Student: What is the target, and where does the binder sit on it?

Tutor: It is an RNA polymerase sigma-70 factor, or possibly one domain of it. The site is mostly helical, with adjoining loops, and mixes hydrophobic, polar and charged side chains. Every structure and binding effect we discuss is computed, and none is measured.

Student: The target sequence is: MRSSKKKRFSILFDKHYKKLFNYSFKVVKERDLSQELVQETFIKLWEKIEQIQSNDRSIESFLIVTLKNKIIDHTRKHKTREKHTNLYSLNRDIQENIDNEWELLQKIDSIYASLPQKTIEIFRLSRDQGFTYQEIATQKNISVKTVELHISKALTAFRQGLQDYL

The starting design, an 86-residue minibinder, is: PSVKELLKSKGPLSNRELRKIVNRAGEILIELAEKETPEDYKELEKIVDFLKKMGYDTYLRMVKQLMKVFGPYSPERRRILRKIEQ

The first trial puts alanine in place of Ile30, which lies in the binder's second helix against target Arg159. Would this variant be expected to bind less well than the starting design?

Tutor: No, it is predicted to bind far better. The backbone of Ala30 hydrogen-bonds to target Arg159, and the residue rests against target Leu166. Binder Arg19 also gains a hydrogen bond to the backbone of target Asp164. Isoleucine's branched bulk probably keeps the helix from settling closely. This variant becomes the parent, the best design so far, on which further mutations are made.

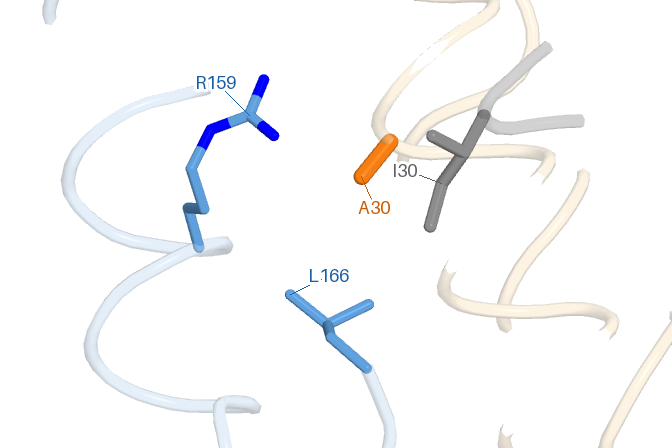
Alanine in place of binder Ile30 beside target Arg159 and Leu166, with the old side chain gray, the new one orange and target residues blue. In every panel, a dashed line is a polar contact in that particular model; only those that persist from model to model count as bonds in the text.

Student: Gln65, in the binder's fourth helix, touches target Leu105. What is the expected outcome of methionine in its place?

Tutor: Probably unchanged binding, so the parent stays. Met65 reaches target Glu101, Leu104 and Ile108 as well as Leu105. A flexible hydrophobic chain seems to be accommodated here, but the wider contact brings no evident gain.

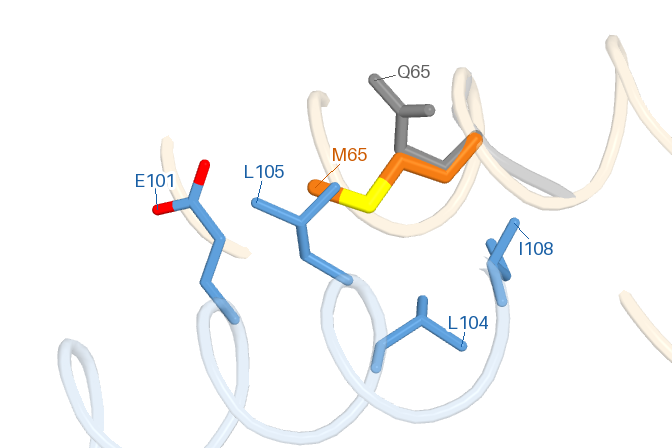
Methionine in place of binder Gln65 near target Glu101, Leu104, Leu105 and Ile108, with the parent overlaid on the new pose.

Student: Binder Gly11 sits in a loop and makes no lasting contact with the target. Does glutamate in its place reduce predicted binding?

Tutor: No, binding is predicted to hold. Glu11 also stays clear of the target, which probably explains the indifference, although binder Tyr73 loses contact with target Gln129. The parent is kept.

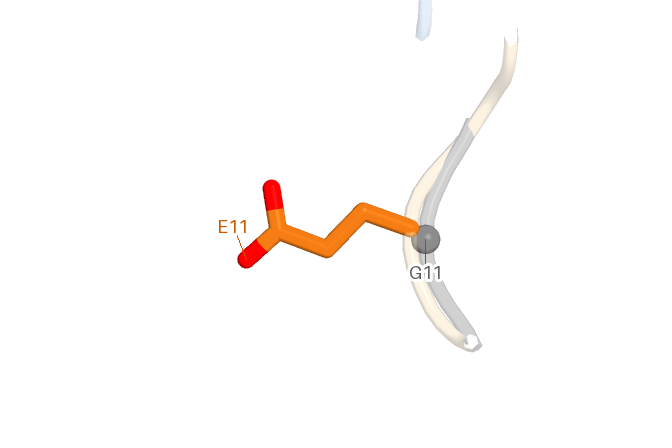
Glutamate in place of binder Gly11, with the parent overlaid on the new pose and no target residue near enough to draw.

Student: The next trial combines arginine in place of Asn15, tryptophan in place of Val69 and glutamate in place of Pro72. Asn15, in the second helix, hydrogen-bonds to target Glu96. Val69, in the fourth, lies against target Ile108 and Phe158, and its backbone bonds to target Arg127, which the loop residue Pro72 only grazes. Is the combination predicted to be favourable or unfavourable?

Tutor: Strongly unfavourable, and the parent stays. The variant cannot be placed reliably on the target, so its contacts are unknown. Tryptophan may be too large for valine's space, but no single mutation can be blamed.

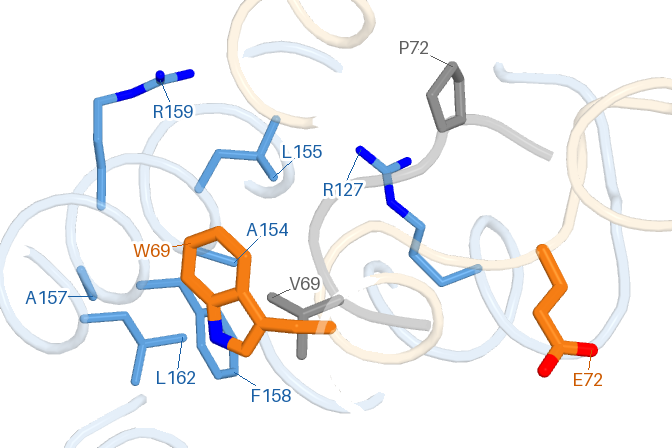
Tryptophan in place of binder Val69 and glutamate in place of Pro72, overlaid on the parent's pose, with target residues including Arg127, Leu155, Phe158 and Leu162.

Student: Now take arginine in place of Glu27, glycine in place of Ala30 and tyrosine in place of Phe70. In the second helix, Glu27 and Ala30 touch target Leu166, and Ala30 has its backbone bond to target Arg159. Phe70, in the fourth, nestles among target Phe158, Arg159, Leu162 and Leu166, its backbone bonded to Arg127. Is the prediction better, worse or the same?

Tutor: Worse, so none is kept. Arg27 only brushes target Tyr165 and Leu166, and Gly30 has no stable contact. Tyr70 hydrogen-bonds to target Arg159 and meets Leu155, but leaves Phe158 and Leu162. Binder Arg19 and Asn23 lose their bonds to the backbone of target Asp164. Glycine may loosen the helix, or the hydroxyl may displace the ring, but the effects cannot be separated.

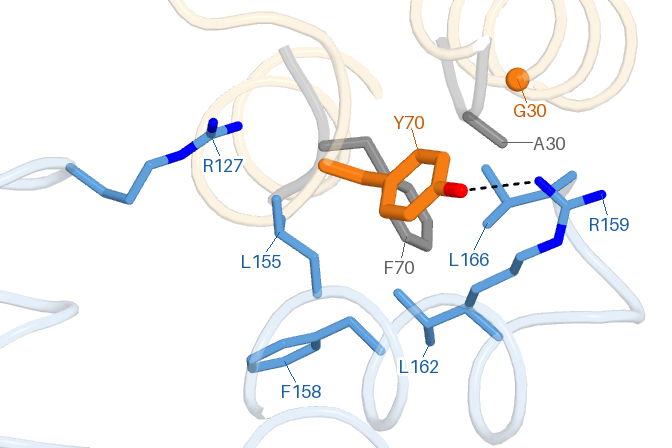
Tyrosine in place of binder Phe70 and glycine in place of Ala30, with target Arg127, Leu155, Phe158, Arg159, Leu162 and Leu166.

Student: Another trial has glutamate in place of Gly11, serine in place of Leu29 and glutamine in place of Tyr59. Neither Gly11 nor Leu29, in the second helix, steadily touches the target, while Tyr59, in the fourth, hydrogen-bonds to target Asn100. Would this variant be expected to bind less well than the parent?

Tutor: No, it is predicted to bind better, and all three mutations pass into the new parent. Gln59 hydrogen-bonds to target Asn97, while Glu11 and Ser29 have no regular target partner. A smaller, flexible amide may suit this polar patch. Still, although Glu11 looks neutral alone, nothing separates Gln59 from an indirect effect of Ser29.

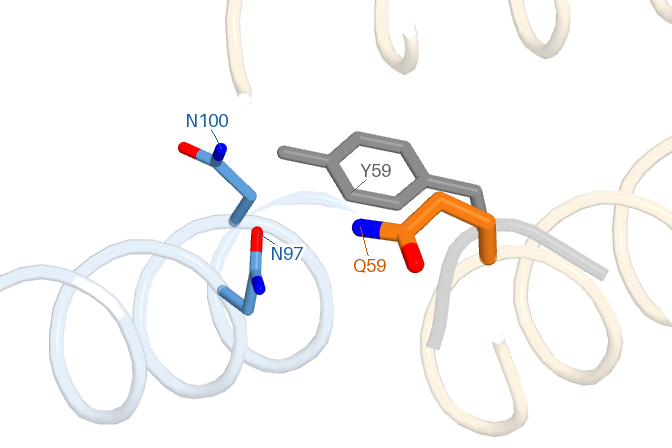
Glutamine in place of binder Tyr59, with target Asn97 and Asn100.

Student: Val22, in the binder's second helix, just grazes target Tyr165. What outcome is expected from leucine in its place?

Tutor: Probably unchanged binding, and the parent stands. The longer Leu22 does settle against the tyrosine, so there seems to be room, but little reward for filling it.

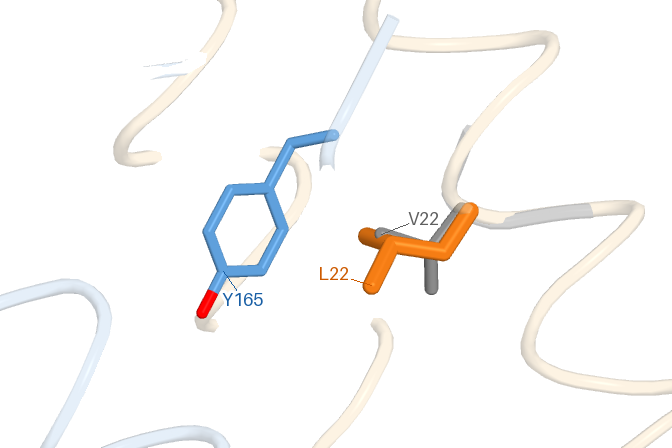
Leucine in place of binder Val22 beside target Tyr165, with the parent overlaid on the new pose.

Student: Met62, in the binder's fourth helix, lies across target Asn100, Glu101, Leu104 and Tyr165. Does serine in its place reduce predicted binding?

Tutor: Yes, predicted binding falls, so methionine stays. Ser62 hardly reaches target Glu101 and Leu104, and the contacts with Asn100 and Tyr165 are gone. Such a short side chain probably leaves a gap in the interface.

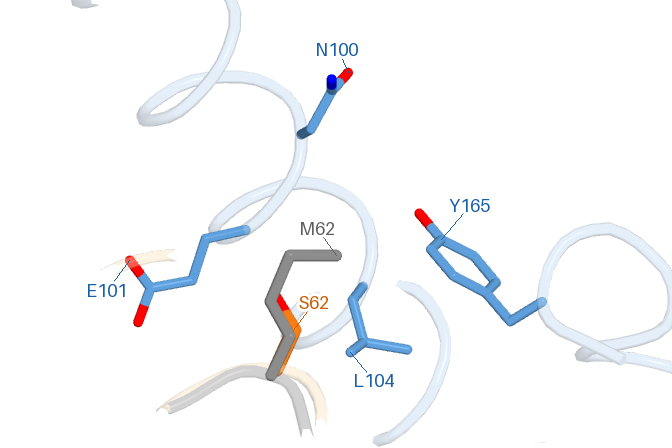
Serine in place of binder Met62, with target Asn100, Glu101, Leu104 and Tyr165.

Student: Gly26, in the binder's second helix, lightly touches target Tyr165 and Leu166. Is lysine in its place predicted to be favourable or unfavourable?

Tutor: Unfavourable, and it is dropped. Lys26 hydrogen-bonds to the backbone of target Leu162, but binder Arg19 and Asn23 both let go of the backbone of target Asp164. Arg19 also leaves target Tyr165 and pairs with Glu96 instead. A long chain where there was none probably shifts how this helix sits.

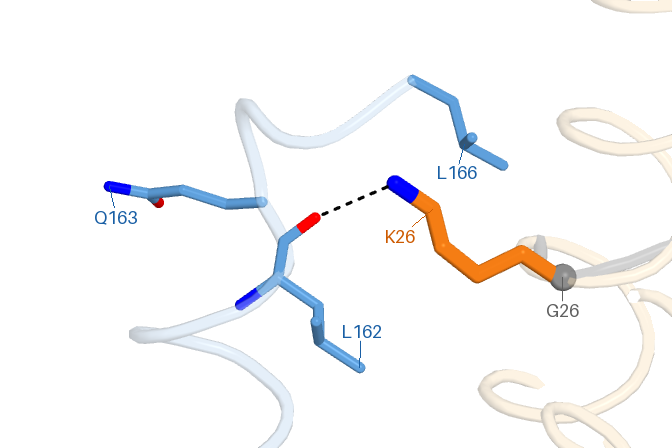
Lysine in place of binder Gly26 near target Leu162, Gln163 and Leu166, with the parent overlaid on the new pose.

Student: Binder Gln59 hydrogen-bonds to target Asn97. With asparagine in its place, is predicted binding better, worse or the same?

Tutor: About the same, so the parent keeps glutamine. Asn59 bonds to the same partner, suggesting that either amide length serves. Elsewhere, binder Asn15 loses its bond to target Asn97, and binder Tyr73 gains contact with target Asp128.

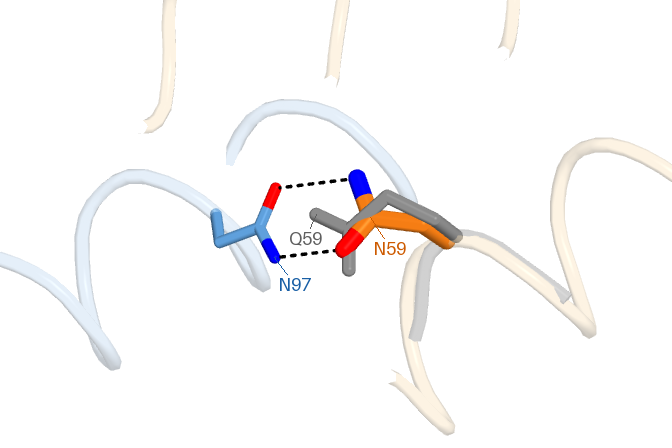
Asparagine in place of binder Gln59, with target Asn97.

Student: Consider glutamate in place of binder Phe70, the ring among target Phe158, Arg159, Leu162 and Leu166. Would that be expected to bind less well than the parent?

Tutor: Yes, it is predicted to bind far less well, and phenylalanine stays. Glu70 forms a salt bridge with target Arg159 and still touches Phe158 and Leu166, but loses Leu162. Binder Ala30 loses its backbone bond to target Arg159, and binder positions 69 and 70 lose theirs to target Arg127. The salt bridge probably cannot repay the cost of removing a ring and putting a charge among hydrophobic groups.

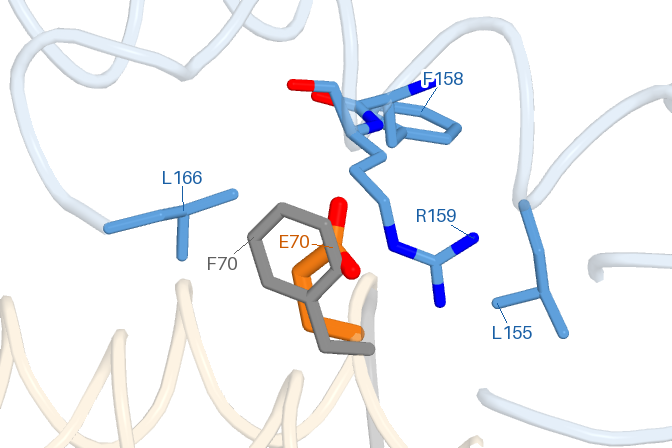
Glutamate in place of binder Phe70 near target Leu155, Phe158, Arg159 and Leu166, with the parent overlaid on the new pose.

Student: Asn23, in the binder's second helix, bonds to the backbone of target Asp164 and touches Tyr165. What is the expected outcome of tryptophan in its place?

Tutor: Probably diminished binding, so the parent is unchanged. Trp23 keeps those interactions and also leans on target Asp164, but binder Arg19 loses its hold on both target residues. The large ring may crowd out this neighbour one helical turn away.

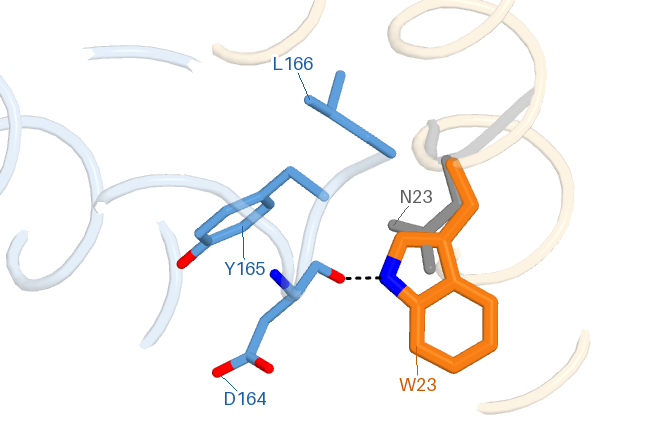
Tryptophan in place of binder Asn23 near target Asp164, Tyr165 and Leu166, with the parent overlaid on the new pose.

Student: Next come arginine in place of Thr58, glutamine in place of Met62 and valine in place of Gly71. In the fourth helix, Thr58 touches target Asn97 and Glu101, and Met62 spans target Asn100, Glu101, Leu104 and Tyr165. Gly71, in a loop, bonds through its backbone to target Arg127. Does this set reduce predicted binding?

Tutor: No, predicted binding holds, and the parent stays. Arg58 forms a salt bridge with target Glu101. Gln62 bonds to the backbone of target Asn100 and still meets Leu104, while Val71 only skims target Arg127. Glutamine may preserve reach that serine lacks, or gains and losses may cancel.

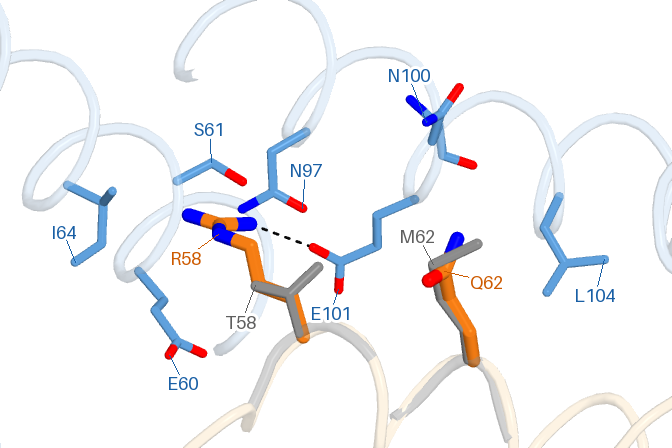
Arginine in place of binder Thr58 and glutamine in place of Met62, with the parent overlaid on the new pose and target residues including Asn97, Asn100, Glu101 and Leu104.

Student: Leu66, in the binder's fourth helix, rests on target Leu104 and Tyr165. Is tyrosine in its place predicted to be favourable or unfavourable?

Tutor: Unfavourable, so leucine is retained. Tyr66 keeps those partners and adds target Leu162, but binder Arg19 and Asn23 lose their bonds to target Asp164, and Arg19 comes off target Tyr165. The larger ring may wedge the second helix away from that loop.

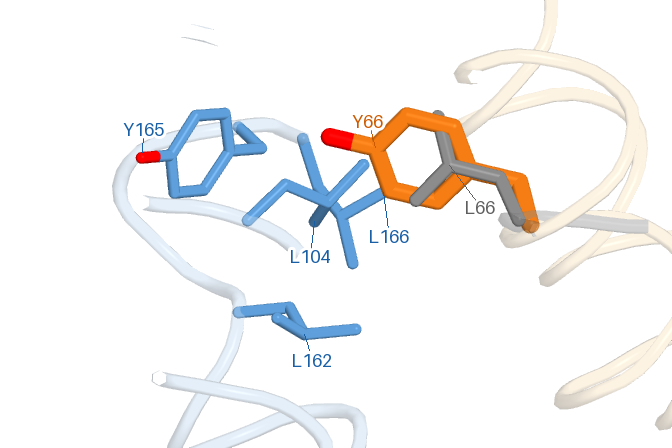
Tyrosine in place of binder Leu66 near target Leu104, Leu162, Tyr165 and Leu166, with the parent overlaid on the new pose.

Student: With phenylalanine in place of binder Gln65, which touches target Leu105, is predicted binding better, worse or the same as the parent's?

Tutor: Worse, and glutamine stays. Phe65 touches target Glu101, Leu104 and Leu105, so the contacts alone do not explain the decline. Since methionine is tolerated, a rigid ring may fit less easily than a flexible chain.

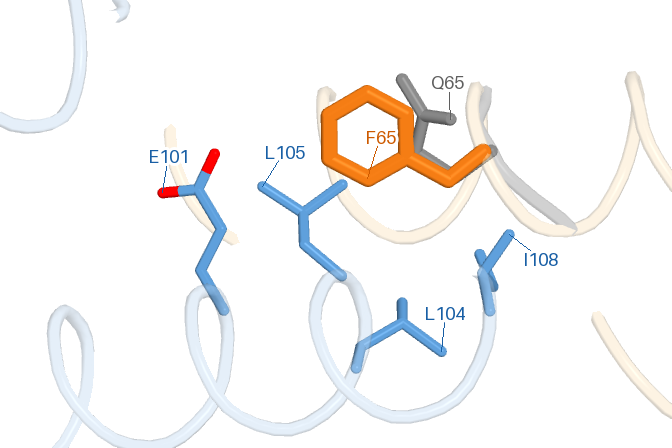
Phenylalanine in place of binder Gln65, with target Glu101, Leu104, Leu105 and Ile108.

Student: Which design comes out best overall?

Tutor: The one with alanine in place of Ile30, glutamate in place of Gly11, serine in place of Leu29 and glutamine in place of Tyr59. It is predicted to bind far better than the start, and its interface is modelled with confidence. Its sequence is: PSVKELLKSKEPLSNRELRKIVNRAGEISAELAEKETPEDYKELEKIVDFLKKMGYDTQLRMVKQLMKVFGPYSPERRRILRKIEQ

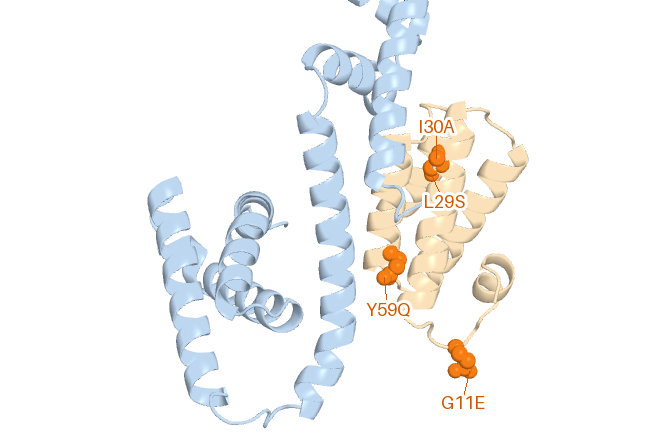
The whole final complex, with the target pale blue, the binder pale orange and side chains that differ from the start as orange spheres.

Student: So what does this target want from a binder?

Tutor: The predictions favour a hydrophobic face on the binder's fourth helix. Phe70 meets target Phe158, Leu162 and Leu166, Val69 meets target Ile108 and Phe158, and Leu66 joins a long side chain such as Met62 on target Leu104 and Tyr165. Nearby, they accept either amide at binder position 59, facing target Asn97, and a flexible chain at 65.

On the second helix, they favour small residues, alanine at 30 and glycine at 26, with Arg19 and Asn23 free to bond to the backbone of target Asp164. The best design also keeps the salt bridges from binder Glu34 to target Arg159 and binder Arg61 to target Glu101, and the backbone bonds from binder positions 69 to 71 to target Arg127.

They disfavour a negative charge at binder position 70, a very short side chain at 62, bulk at 26 or 30, and aromatic rings at 23, 65 or 66. An added contact is no assurance of better predicted binding, especially when it costs the hydrogen bonds to target Asp164.